# Antibody Fv variants against a DUF2922 family protein from Enterococcus pallens

The Fv covers a helical face of this Enterococcus pallens DUF2922 family protein, along with the flanking loops and a nearby strand. One loop is polar and charged. The other joins the strand and helix in a largely hydrophobic patch, bordered by a glutamate.

Target sequence: MNRVVKLVSLFRNGAGKSQTWSLNNPDTTKTPSQIKGLLEEMSKLNLFQKDGIRLFDTVVSAKYVETIETPIFEEVPVTR

Starting Fv: VH: QVQLVQSGAEVKKPGASVKVSCKGSGYTFTDYFMHWVRQAPGQRLEWIGEINPENRVTKYNQKFKGRVTLTVDISASTAYMELSSLRSEDTAVYYCARSEHLGAFLIWGQGTLVTVSS VL: DVVMTQSPLSLPVTPGEPASISCRSSQSPNNPIALASLNWYLQKPGQSPQLLIYGLAIRASGVPDRFSGSGSGTDFTLKISRVEAEDVGVYYCMQSYSRSPTFGQGTKVEIK

All structures and outcomes here are computed, and none has been confirmed by experiment. Numbering runs sequentially along each chain rather than following an antibody scheme. Each variant is built on and compared with the parent sequence, meaning the best design up to that point.

1. The binder bearing heavy-chain F33I + light-chain I58Y is predicted to stick to the target far worse than the parent sequence. In the parent, heavy-chain F33 in CDR-H1 rests against target K30 and Q34, and light-chain I58 in CDR-L2 meets target L45. The variant has no reliable pose. Losing one aromatic ring or crowding in another could be responsible, but the two mutations cannot be separated.

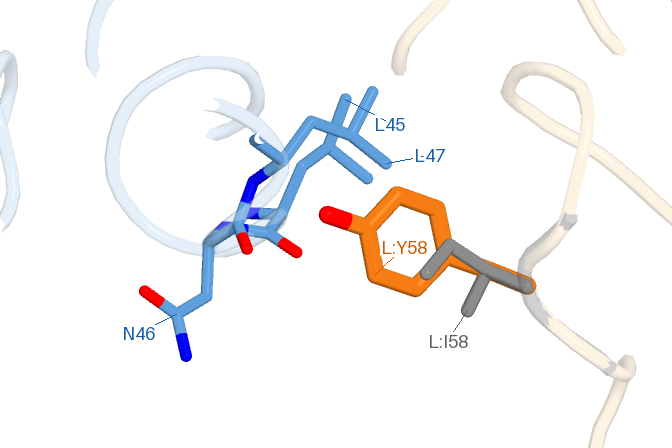
Light-chain I58Y is overlaid on the parent pose near target L45, N46 and L47, with the old side chain gray, the new one orange and target residues blue. These views use one predicted model apiece and draw its polar contacts as dashes; a bond that most other predictions lack is treated as absent in the text.

2. Heavy-chain E100T gives a stronger predicted hit than the parent sequence and is carried forward. The original CDR-H3 glutamate sits close to target E41, putting two negative charges together. Threonine only grazes E41, so the gain probably comes from relieving repulsion. It comes even though heavy-chain F33 loses its packing against target Q34.

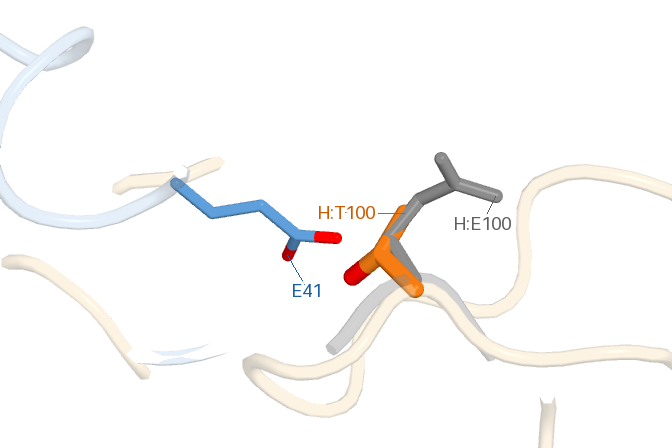
Heavy-chain E100T is shown beside target E41.

3. Relative to the parent sequence, heavy-chain T100H + light-chain P32W makes a far poorer predicted binder. Heavy-chain T100 lies at the edge of target E41, while light-chain P32 in CDR-L1 sits against target W21. Both replacements are bulkier and either might crowd the interface, but the variant cannot be placed confidently enough to tell.

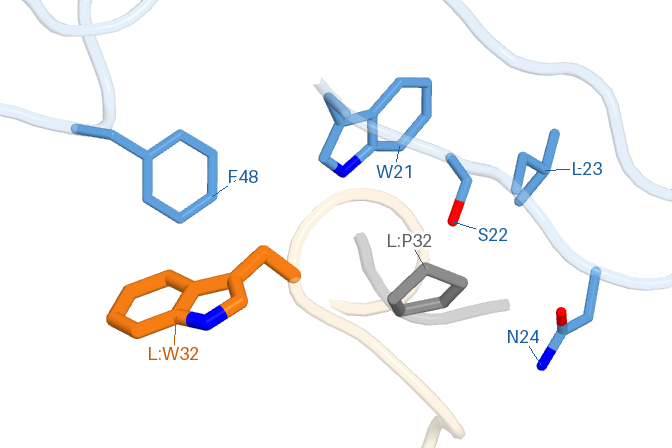
Light-chain P32W is overlaid on the parent pose near target W21, L23 and F48.

4. With light-chain I58N, the binder is expected to stick about as well as the parent sequence, which is retained. Isoleucine only brushes target L45, whereas asparagine packs against it and hydrogen-bonds to the backbone of target N46. Light-chain L56 also gains contact with target L47. These additions bring no clear benefit here, possibly because burying an amide has its own cost.

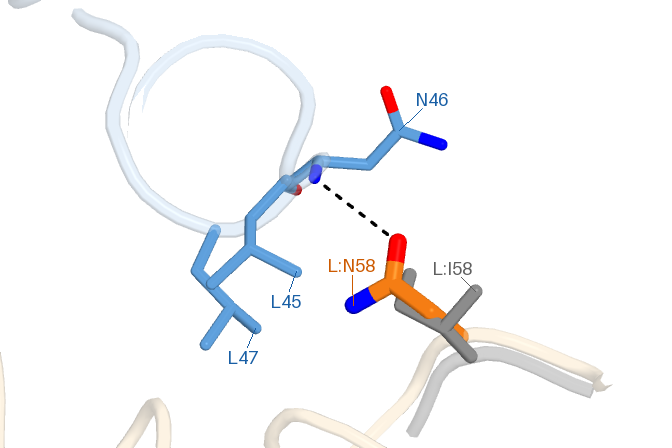
Light-chain I58N is shown with target L45, N46 and L47.

5. Light-chain G55Q gives a far weaker predicted hit than the parent sequence. This CDR-L2 glycine lies just within reach of target L45 and L47, and no dependable pose emerges with glutamine. Having no side chain here may be what lets the two loops approach each other.

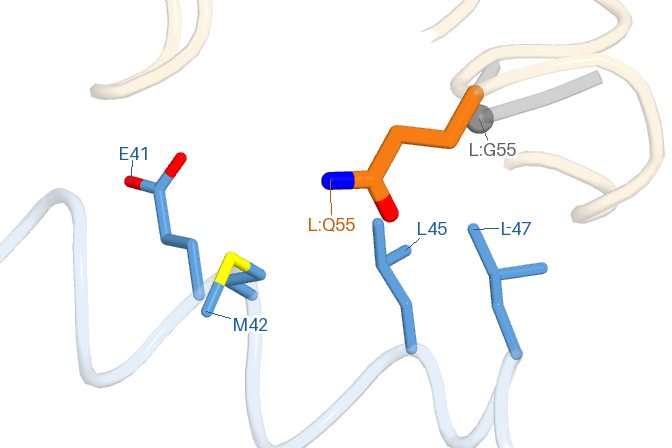
Light-chain G55Q is overlaid on the parent pose near target E41, M42, L45 and L47.

6. Light-chain N30D + L35D makes a binder computed to be about equivalent to the parent sequence, and neither mutation is kept. In CDR-L1, position 30 goes from no persistent contact to skimming target N24, while position 35 loses its faint contact with target L47. Both seem peripheral enough to tolerate a negative charge.

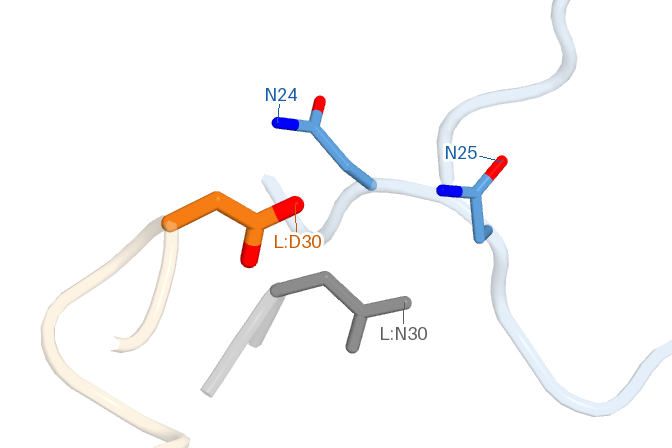
Light-chain N30D is shown near target N24 and N25.

7. The binder bearing light-chain N31D + I33M is predicted to stick better than the parent sequence and replaces it. Light-chain I33 packs against target W21 and M42, whereas methionine reaches W21, L23 and L38, plausibly because its flexible chain fits between strand and helix. Light-chain position 31 extends its glancing contact from target L23 to the whole stretch from W21 to N24. Light-chain A36 now meets target M42, while heavy-chain N52 loses its hydrogen bond to the target T29 backbone. Neither mutation can be credited alone.

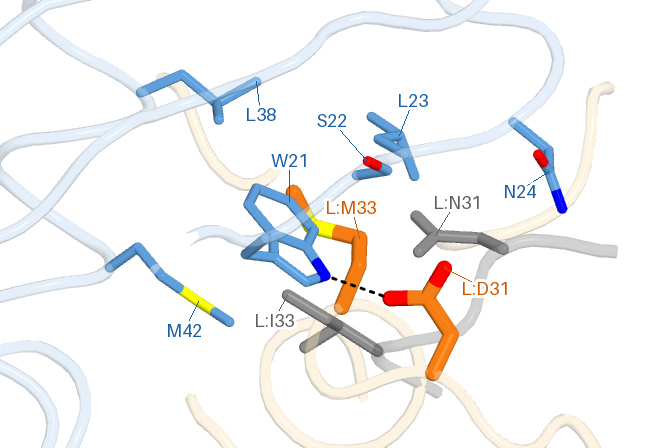
Light-chain N31D + I33M is shown with target W21 through N24, L38 and M42.

8. Heavy-chain H101R is modelled as a far weaker hit than the parent sequence. The CDR-H3 histidine nestles against Q34, G37, L38 and E41 on the target helix, and its backbone hydrogen-bonds to E41. Arginine might seem a natural partner for that glutamate, yet it yields no trustworthy pose. Its long, charged side chain may not fit the shallow space over target G37.

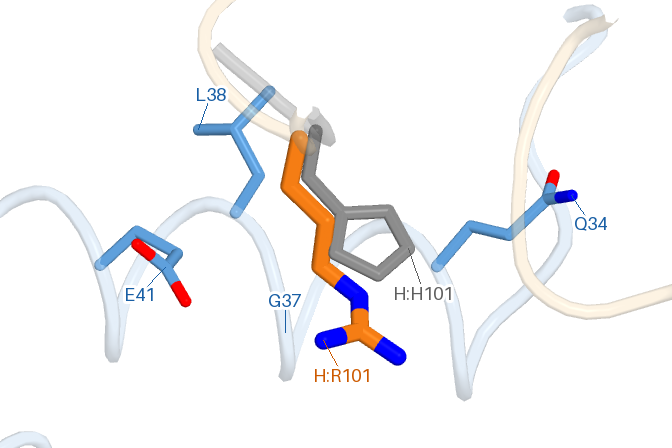
Heavy-chain H101R is shown with target Q34, G37, L38 and E41.

9. Relative to the parent sequence, light-chain D31S makes a poorer predicted binder. Aspartate skims target W21 through N24, while serine holds no lasting contact, and light-chain A36 loses its packing against target M42. The aspartate may help position CDR-L1 despite touching the target so lightly.

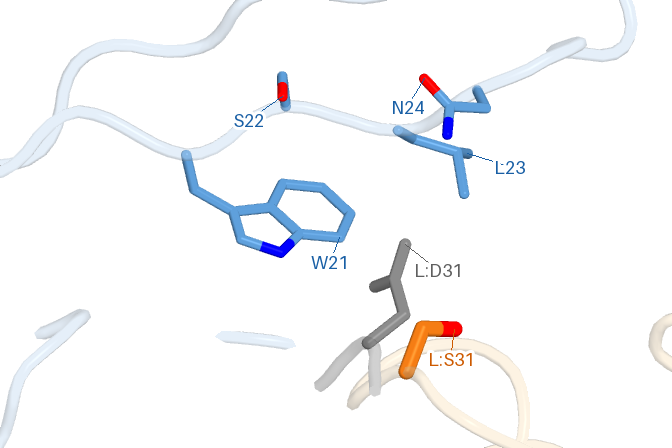
Light-chain D31S is shown beside target W21 through N24.

10. With light-chain M33F, the binder is predicted to stick about as well as the parent sequence, so methionine stays. Phenylalanine covers the same target residues, W21, L23 and L38. Light-chain I58 gains packing against target L47 as light-chain A36 loses it against target M42. The patch appears to accept either large hydrophobic side chain.

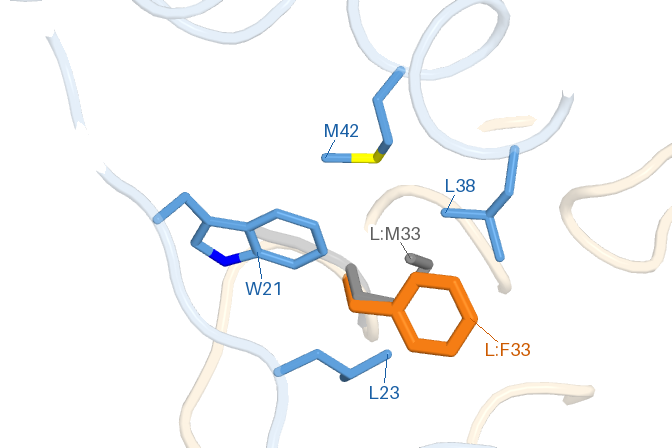
Light-chain M33F is shown with target W21, L23, L38 and M42.

11. Heavy-chain F33Y gives a predicted hit comparable to the parent sequence and is not adopted. The ring still lies against target K30, and tyrosine adds a hydrogen bond to target D27. Heavy-chain N52 also regains its bond to the target T29 backbone. On this polar loop, such bonds may simply replace bonds to water.

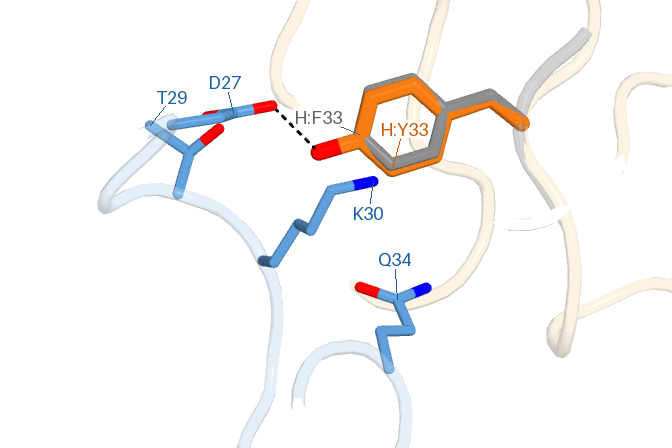
Heavy-chain F33Y is shown with target D27, T29, K30 and Q34.

12. Light-chain R99Y makes a binder modelled as roughly equivalent, leaving the parent sequence in place. The CDR-L3 arginine only grazes target N25, and tyrosine finds no consistent partner, suggesting that this position contributes little.

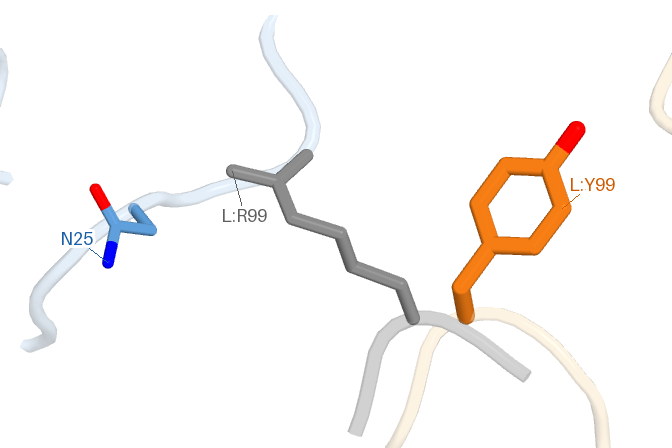
Light-chain R99Y is shown near target N25.

13. The binder bearing heavy-chain H101Y is expected to stick far worse than the parent sequence. Tyrosine keeps the contacts with target Q34, G37, L38 and E41, including the backbone hydrogen bond. Heavy-chain E54 gains a hydrogen bond to target T31, and light-chain P32 replaces light-chain A36 against target M42. These contacts do not explain so large a drop.

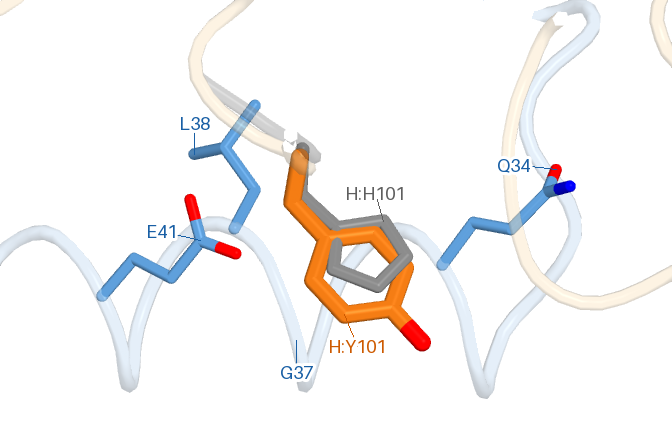
Heavy-chain H101Y is shown with target Q34, G37, L38 and E41.

14. Heavy-chain D31E + light-chain I58N gives a stronger predicted hit and becomes the parent sequence. Heavy-chain position 31, in CDR-H1, just brushes target Q34 with either acid. Light-chain N58 again tightens the contact with target L45 and hydrogen-bonds to the N46 backbone, which an isoleucine side chain cannot do. Because I58N alone is neutral on an earlier parent, the gain could reflect D31E, the pairing or the changed background.

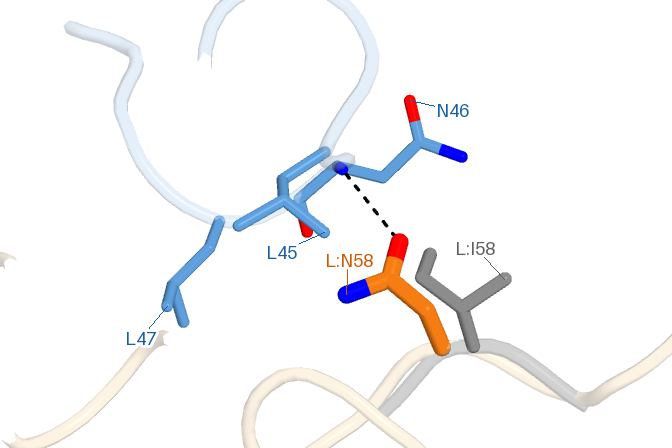
Light-chain I58N is shown beside target L45, N46 and L47.

15. Relative to the parent sequence, light-chain P32V + L56T makes an about equivalent predicted binder and is not carried forward. Valine keeps proline's contacts with target W21 and F48 and adds M42 and F56, while threonine, like leucine, rests on target L47. Light-chain N30 gains target L23, light-chain A36 shifts from target M42 to F48, and light-chain M33 loses target L38. The hydrophobic packing seems to be rearranged without net benefit.

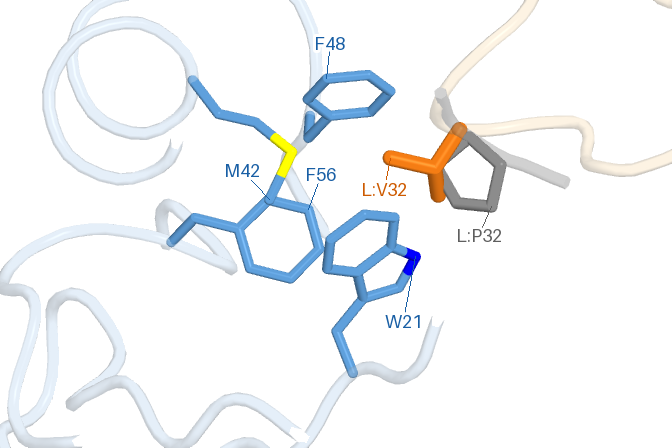
Light-chain P32V is shown with target W21, M42, F48 and F56.

16. With heavy-chain H101L + light-chain N58V, the binder is predicted to stick far worse than the parent sequence. Leucine preserves histidine's helix contacts but lacks its polar ring. Valine loses the hydrogen bond to target N46 and scarcely reaches L45. Elsewhere, heavy-chain E54 gains a hydrogen bond to target Q34, and light-chain A36 leaves target M42. The other histidine replacements make H101L the likelier cause, though it is not isolated here.

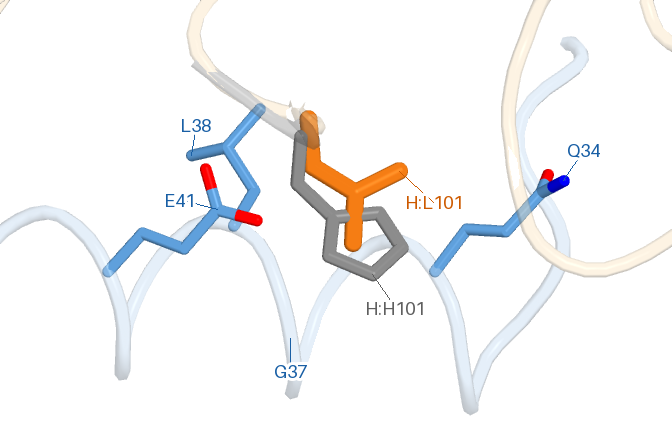
Heavy-chain H101L is shown with target Q34, G37, L38 and E41.

17. Heavy-chain V57H is computed to be a comparable hit, and the parent sequence stands. Both side chains lean on target T29 from CDR-H2, and the backbone of heavy-chain E31 gains a hydrogen bond to target Q34. This edge of the interface apparently has room for a larger, more polar residue.

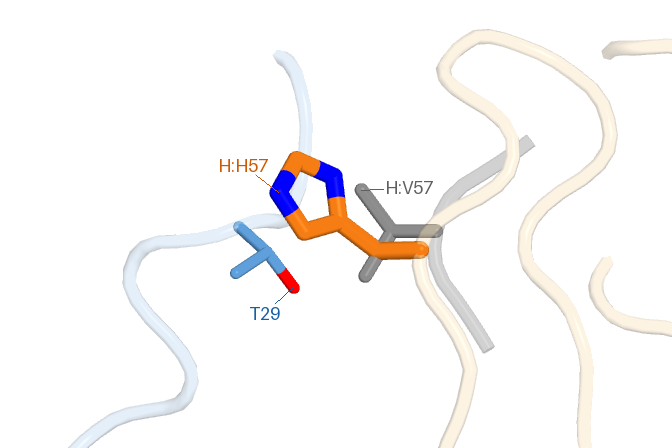
Heavy-chain V57H is shown beside target T29.

The best design overall is variant 14, which carries heavy-chain D31E + E100T and light-chain N31D + I33M + I58N. It is predicted to bind far better than the starting Fv, and its interface is modelled with confidence.

Final Fv: VH: QVQLVQSGAEVKKPGASVKVSCKGSGYTFTEYFMHWVRQAPGQRLEWIGEINPENRVTKYNQKFKGRVTLTVDISASTAYMELSSLRSEDTAVYYCARSTHLGAFLIWGQGTLVTVSS VL: DVVMTQSPLSLPVTPGEPASISCRSSQSPNDPMALASLNWYLQKPGQSPQLLIYGLANRASGVPDRFSGSGSGTDFTLKISRVEAEDVGVYYCMQSYSRSPTFGQGTKVEIK

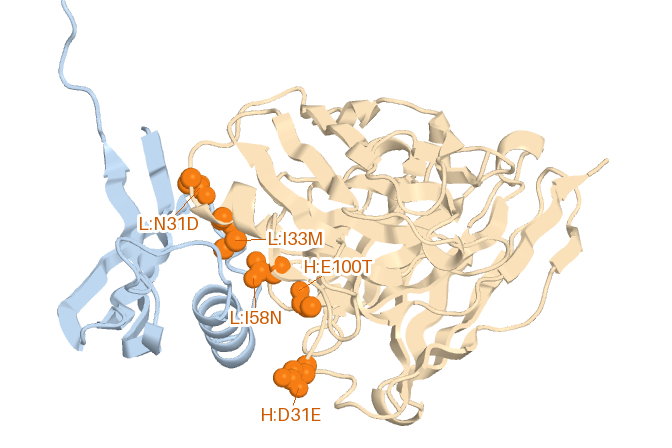
The whole final complex is shown with the target pale blue, the binder pale orange and the side chains that differ from the start as orange spheres.

On the target helix, the predictions favor histidine at heavy-chain 101, with a small, uncharged residue such as threonine at heavy-chain 100, beside target E41. Heavy-chain L102, never varied, packs against target L38, E41, M42 and L45. Over target W21, L23 and L38, they favor methionine or phenylalanine at light-chain 33, supported by aspartate at 31 and a compact proline or valine at 32.

Along the target's L45–L47 loop, the preferred design has glycine at light-chain 55 and asparagine at 58, the latter introduced together with heavy-chain E31. At the polar loop, either phenylalanine or tyrosine at heavy-chain 33 suits target K30. The predictions argue against an acid facing target E41, a long side chain at light-chain 55, serine at light-chain 31, and replacing heavy-chain H101, even when the substitute appears to make the same contacts.